# Mutating a minibinder against a GCN5-like N-acetyltransferase

A tryptophan on a loop of the target, a GCN5-like N-acetyltransferase from Paenibacillus, lay against the second and fourth helices of a 67-residue minibinder. All structures and binding outcomes described here were predicted by computation, and none was measured.

Target sequence: MSGNNMIVIETARLNIRKYTDEDTAALSAILSDPLTMAFWPAPFTSRQTEEWIERNIQSYLTQGFGRWAVELKETGRLIGDAGIIKLELNGRVENDLGYIIHSDYWRQGYAYEAAKSILNYAIQELGLDRICINMPADHVASEGVAIKLGLKKETEYRNRRNRDKLTCLYSSF

Starting binder sequence: MDDLFEGMPFQSAEAFIDFLDEKAEELGLTFEEILENFDEVIPLDLFTPQQLENAKAIIRKLAKEEQ

Backbone model:
Amino acid sequence: MSGNNMIVIETARLNIRKYTDEDTAALSAILSDPLTMAFWPAPFTSRQTEEWIERNIQSYLTQGFGRWAVELKETGRLIGDAGIIKLELNGRVENDLGYIIHSDYWRQGYAYEAAKSILNYAIQELGLDRICINMPADHVASEGVAIKLGLKKETEYRNRRNRDKLTCLYSSF
Amino acid sequence: MDDLFEGMPFQSAEAFIDFLDEKAEELGLTFEEILENFDEVIPLDLFTPQQLENAKAIIRKLAKEEQ
């Protein structure tokens, strides 16, 4: 199923590729896991996972990017979801970088490997002028992720997507 | 599908794990000790009650891996 036109980014250990409808079962196993989805409002149902895949397939067609399957080269196993979604943040439409790695694969550097490669791809290949991550302002751990990726704190705002909590916006410039 | 983005959290689980690693080093605590002092170490107001229980589950996993 993984052809050349499906792989968006290849890293040392990962193939980051476009979803197809055939990915629903494997992705649902990841997105329904309560530990993996600990800080989302709830784990996804199978229907929500199907809709997520459909949304991202449409995004590839209309925008040239979206969230992608994160697949381990060594095993061919789907281990996560990572990519870029356009979101309104602080009154501006931004290119929001996000990632989810299944809890069995935490602390092995996969999240940063994926996020770093997507950041570089977005700037160098897609020509996006800025990439953002946002996080609660009084939550020190979130800043560590943005700093590791080389992002700079740009501003703080009240984020209605997270109960109006004061939130830091980090950007690539 | 609009509801998938409303209420969506803004951190990953790996970002939280990085925070825990930094706190453990800063405070000289094991993950078990962080769990024992959860209310004092963890910024409780960032999380829903369910997310706090999920955060504890993550810390328990990390504490088990220390042993």

Besides that tryptophan, Trp106, the target's site included Phe39, Tyr99 and Arg107. Each variant was made from the current lead, initially the starting binder, and compared with it.

## Ala13Ser

Ala13Ser, in binder helix 2, was predicted to be neutral. Serine stayed against target Trp106 and added hydrogen bonds to the target backbone at Leu35 and Thr36, while binder Met1 lost its backbone bond to target Arg55. The new bonds brought no evident net gain, and alanine stayed.

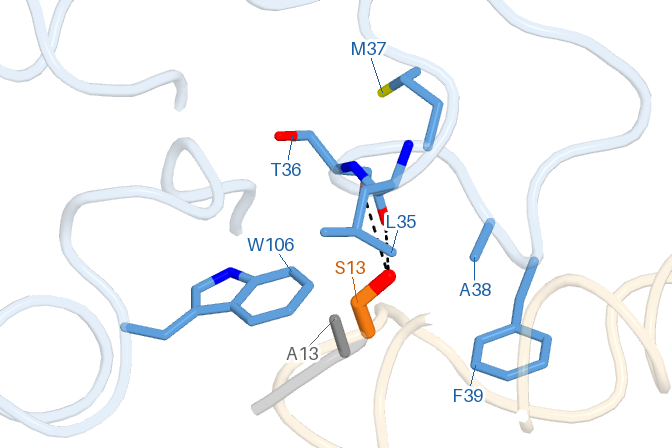
Ala13Ser, with the old side chain gray, the new one orange, and target residues including Leu35, Thr36 and Trp106 blue. Each close-up shows one of several predicted models, with close polar atoms joined by dashes; the text counts only contacts that most of the models share.

## Ala15Asp

Predicted affinity rose with Ala15Asp, also in helix 2. Alanine had only grazed the target, whereas aspartate lay against target Tyr99 and hydrogen-bonded to it and to the backbone of target Val145. The carboxylate probably reached polar partners that a methyl group could not use. This variant became the current lead.

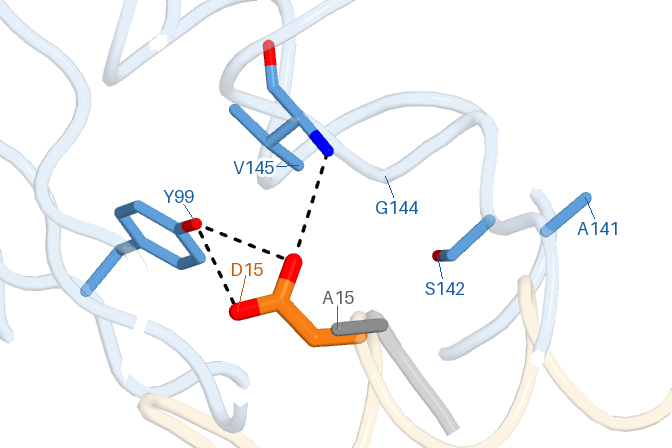
Ala15Asp with target Tyr99, Ser142 and Val145.

## Leu46Met

The loop mutation Leu46Met was predicted to be harmless but no improvement. Methionine kept the contact with target Pro136, exchanging packing against target Lys165 for a backbone hydrogen bond to target Arg163. Either hydrophobic side chain seemed adequate, and leucine was retained.

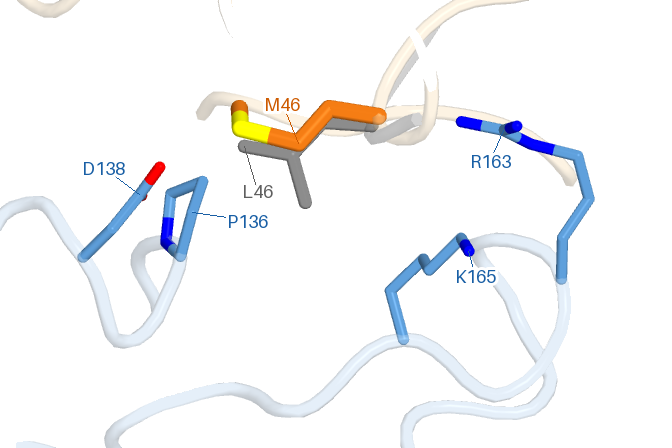
Leu46Met with target Pro136, Arg163 and Lys165.

## Ala13Arg

Ala13Arg was computed to be strongly unfavorable and was discarded. Arginine still touched target Trp106, but neighboring binder Glu14 lost its packing against target Ile101 and Trp106. Since serine had been tolerated, the longer side chain probably crowded this part of helix 2.

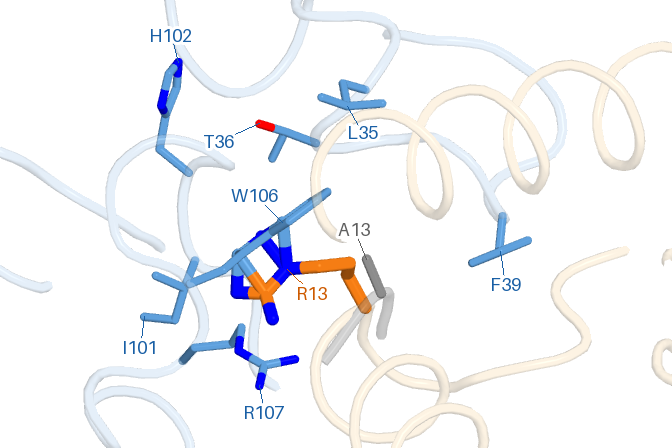
Ala13Arg with target Phe39, Ile101 and Trp106.

## Ile17Phe

The helix 2 variant Ile17Phe was expected to be a weaker binder and was set aside. Both side chains rested against target Trp106 and Arg107, but binder Glu14 lost contact with target Ile101. The larger ring may have disturbed the seating of the helix.

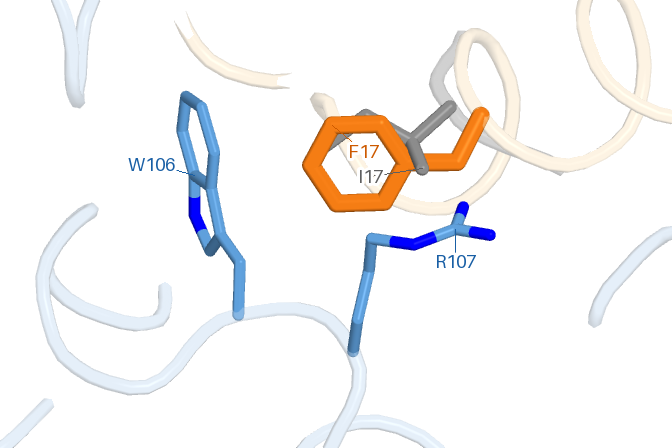
Ile17Phe with target Trp106 and Arg107.

## Phe16Tyr

Phe16Tyr, in helix 2, left predicted affinity about the same. Tyrosine met target Phe39 as phenylalanine had, suggesting that the ring sufficed and the hydroxyl added little. Phenylalanine remained.

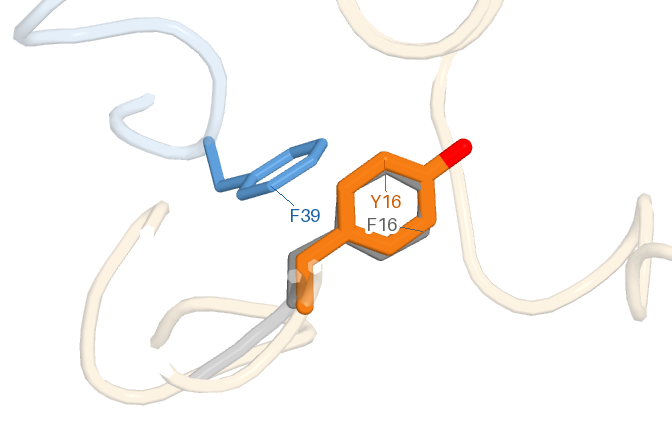
Phe16Tyr with target Phe39.

## Leu4Lys and Lys61Tyr

Together, Leu4Lys in helix 1 and Lys61Tyr in helix 4 were predicted to be neutral. The new lysine traded packing against target Phe44 and Trp52 for a salt bridge with target Asp96. The tyrosine preserved contacts with target Leu35 and Trp106 and hydrogen-bonded to the backbone of target Ser103. Their separate effects were unresolved, and neither was kept.

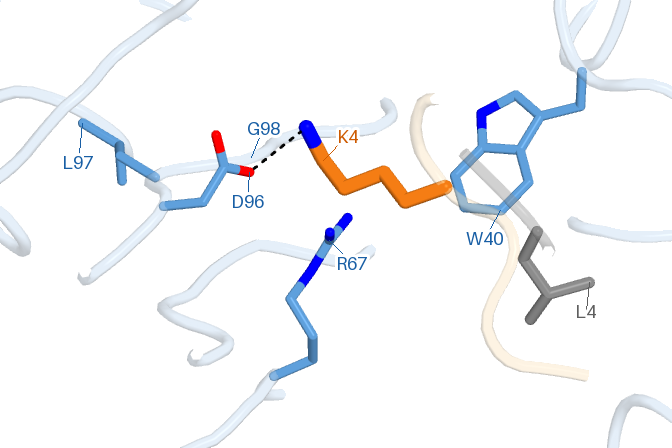
Leu4Lys, with the old binder superimposed on the new pose, beside target Trp40 and Asp96.

## Phe16Leu

Predicted affinity fell with Phe16Leu, which was dropped. Leucine still reached target Phe39, but binder Gln51 lost its hydrogen bond to that residue's backbone. Given the tolerance of tyrosine, position 16 appeared to prefer an aromatic ring against its aromatic partner.

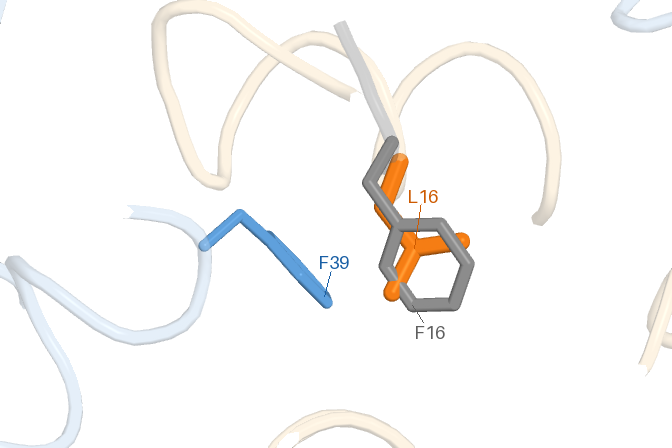
Phe16Leu with target Phe39.

## Gln11Pro

Gln11Pro, in the loop before helix 2, was predicted to be beneficial. Glutamine had touched target Tyr99 and hydrogen-bonded to the backbone of target Leu97; proline instead settled against target Ile133 and Met135. Nonpolar packing, perhaps with a stiffer loop, may have outweighed the lost bond. The mutation joined Ala15Asp in the current lead.

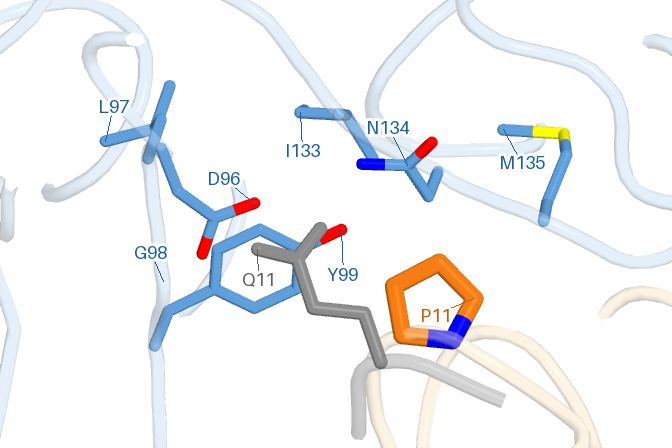
Gln11Pro with target Leu97, Tyr99, Ile133 and Met135.

## Asp21Pro

Asp21Pro, in helix 2, was predicted to be highly deleterious and was rejected. Aspartate had formed a salt bridge with target Arg107, which proline scarcely reached. Proline also disrupts helices, so this variant alone could not separate lost charge from backbone strain.

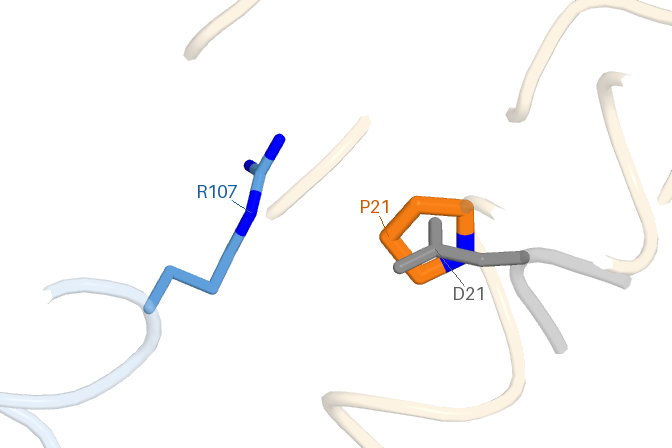
Asp21Pro with target Arg107.

## Asp21Arg

With Asp21Arg, predicted affinity fell sharply. The salt bridge to target Arg107 disappeared, and a new one between binder Asp45 and target Lys165 did not compensate. Because arginine suits helices, loss of the negative charge was the simplest explanation for both mutations at this position. Aspartate stayed.

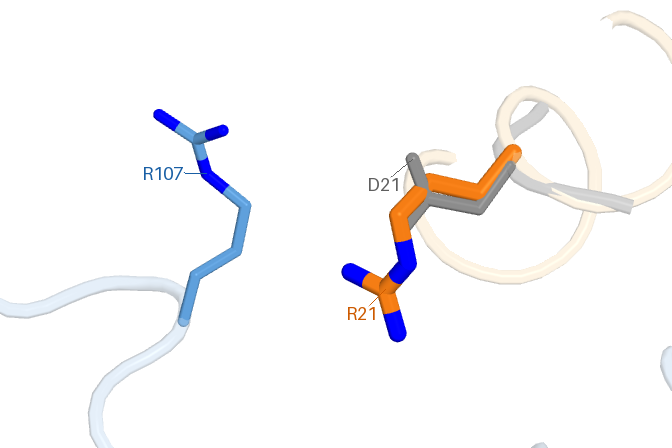
Asp21Arg with target Arg107.

## Phe47Asp

The loop mutation Phe47Asp was computed to be unfavorable and was not adopted. Phenylalanine had leaned against target Phe39, whereas aspartate found no lasting partner. A small charged group was presumably a poor replacement beside that nonpolar ring.

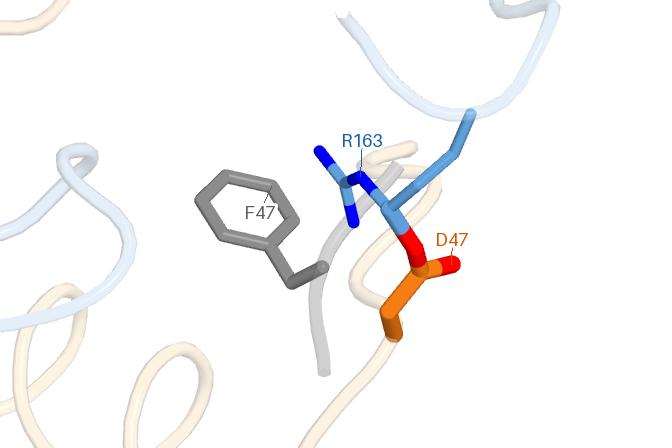
Phe47Asp, with the old binder superimposed on the new pose, and target Arg163.

## Ser12Arg and Ile17Val

Ser12Arg in the loop and Ile17Val in helix 2 were jointly predicted to be helpful. Arginine kept serine's contact with target Tyr99 and added a hydrogen bond to the backbone of target Asn134. Valine maintained packing against target Trp106 and Arg107 with less bulk. The binder also shifted, its Pro9 gaining contact with target Trp40 and its Gly7 losing a backbone bond to target Arg161. Neither mutation could be credited alone, and both entered the current lead.

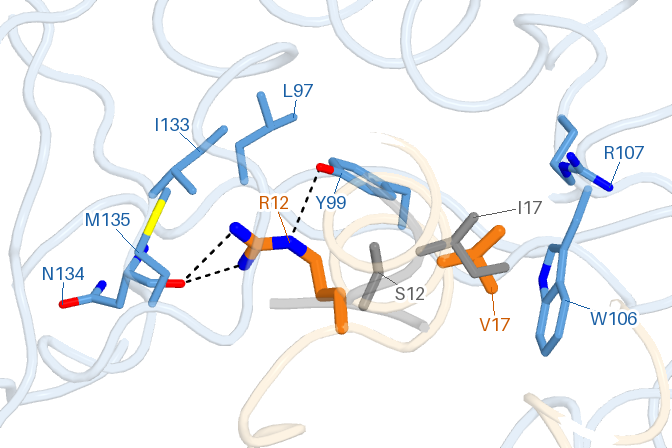
Ser12Arg and Ile17Val with target Tyr99, Trp106, Arg107 and Asn134.

## Glu6Leu and Gly7His

Combining Glu6Leu in helix 1 with Gly7His in the adjoining loop was predicted to be neutral. Glancing contacts became closer packing, with leucine against target Arg161 and histidine against target Trp40 and Pro41. The contacts did not explain the lack of benefit, and the pair was left behind.

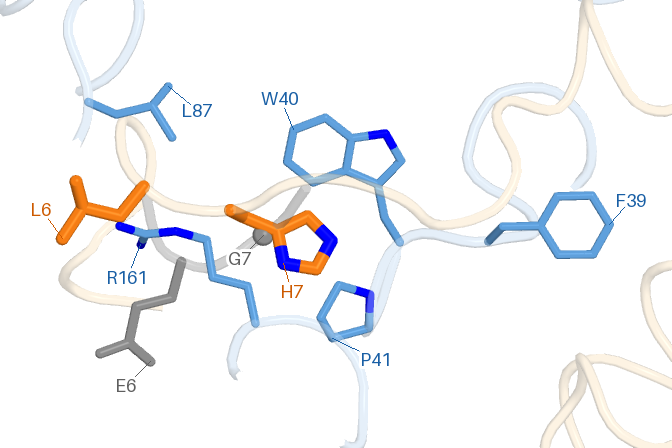
Glu6Leu and Gly7His with target Trp40, Pro41 and Arg161.

## Glu14Trp

The helix 2 variant Glu14Trp was expected to be a much weaker binder. Glutamate had fitted among target Tyr99, Ile100, Ile101 and Ala111, hydrogen-bonding to the Ile101 backbone. Tryptophan reached target Trp106, Arg107 and Val145 but surrendered that bond and the isoleucine contacts. Bulk apparently could not replace a specific polar fit, and glutamate was retained.

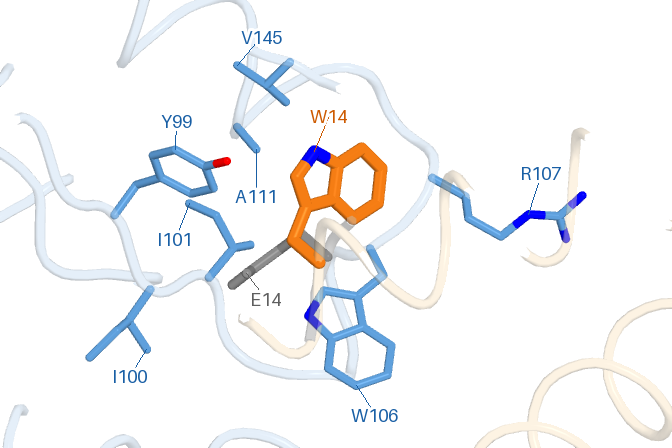
Glu14Trp with target Tyr99, Ile100, Ile101 and Trp106.

## Ala13Trp

Ala13Trp was predicted to be very harmful and was discarded. Tryptophan touched target Ile101 as well as Trp106, but binder Glu14 lost its packing against target Tyr99. As with arginine, a large side chain seemed to dislodge its neighbor where alanine or serine fitted comfortably.

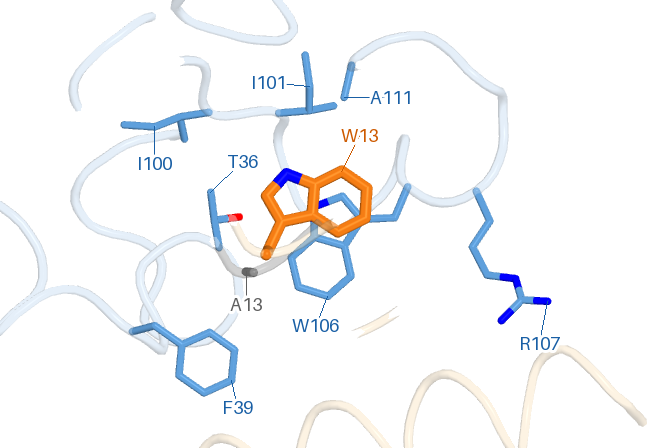
Ala13Trp with target Ile101 and Trp106.

## Gln51Leu

Gln51Leu, in helix 4, was predicted to be deleterious. Leucine preserved packing against target Phe39 but could not reproduce glutamine's hydrogen bonds to that residue's backbone and to target Arg163. Their loss probably accounted for the decline, and glutamine stayed.

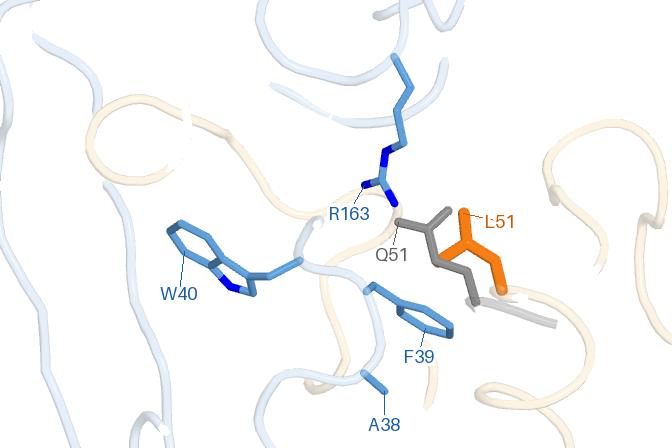
Gln51Leu with target Phe39 and Arg163.

## The final design and the target's preferences

The best design carried Gln11Pro, Ser12Arg, Ala15Asp and Ile17Val. It was expected to be a much stronger binder than the starting design, and its interface was predicted with confidence.

Final binder sequence: MDDLFEGMPFPRAEDFVDFLDEKAEELGLTFEEILENFDEVIPLDLFTPQQLENAKAIIRKLAKEEQ

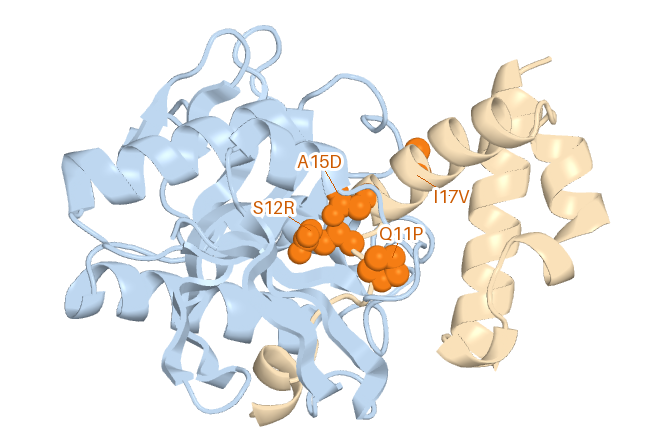
The final complex, with the target pale blue, the binder pale orange and the side chains that differ from the start as orange spheres.

The predictions favored a binder whose helix 2 presented well-placed acids: Glu14 at the backbone of target Ile101, Asp15 at target Tyr99 and Asp21 opposite target Arg107. Around target Phe39, they favored an aromatic ring at binder position 16, phenylalanine over aspartate at 47 and a hydrogen-bonding glutamine at 51. Proline was preferred at 11, while arginine at 12 and valine at 17 were supported only as a pair.

Beside target Trp106, the predictions favored a small residue at binder position 13 and a branched aliphatic one at 17. They disfavored bulky replacements at 13, 14 and 17 and removal of the acid at 21, even when new contacts formed elsewhere.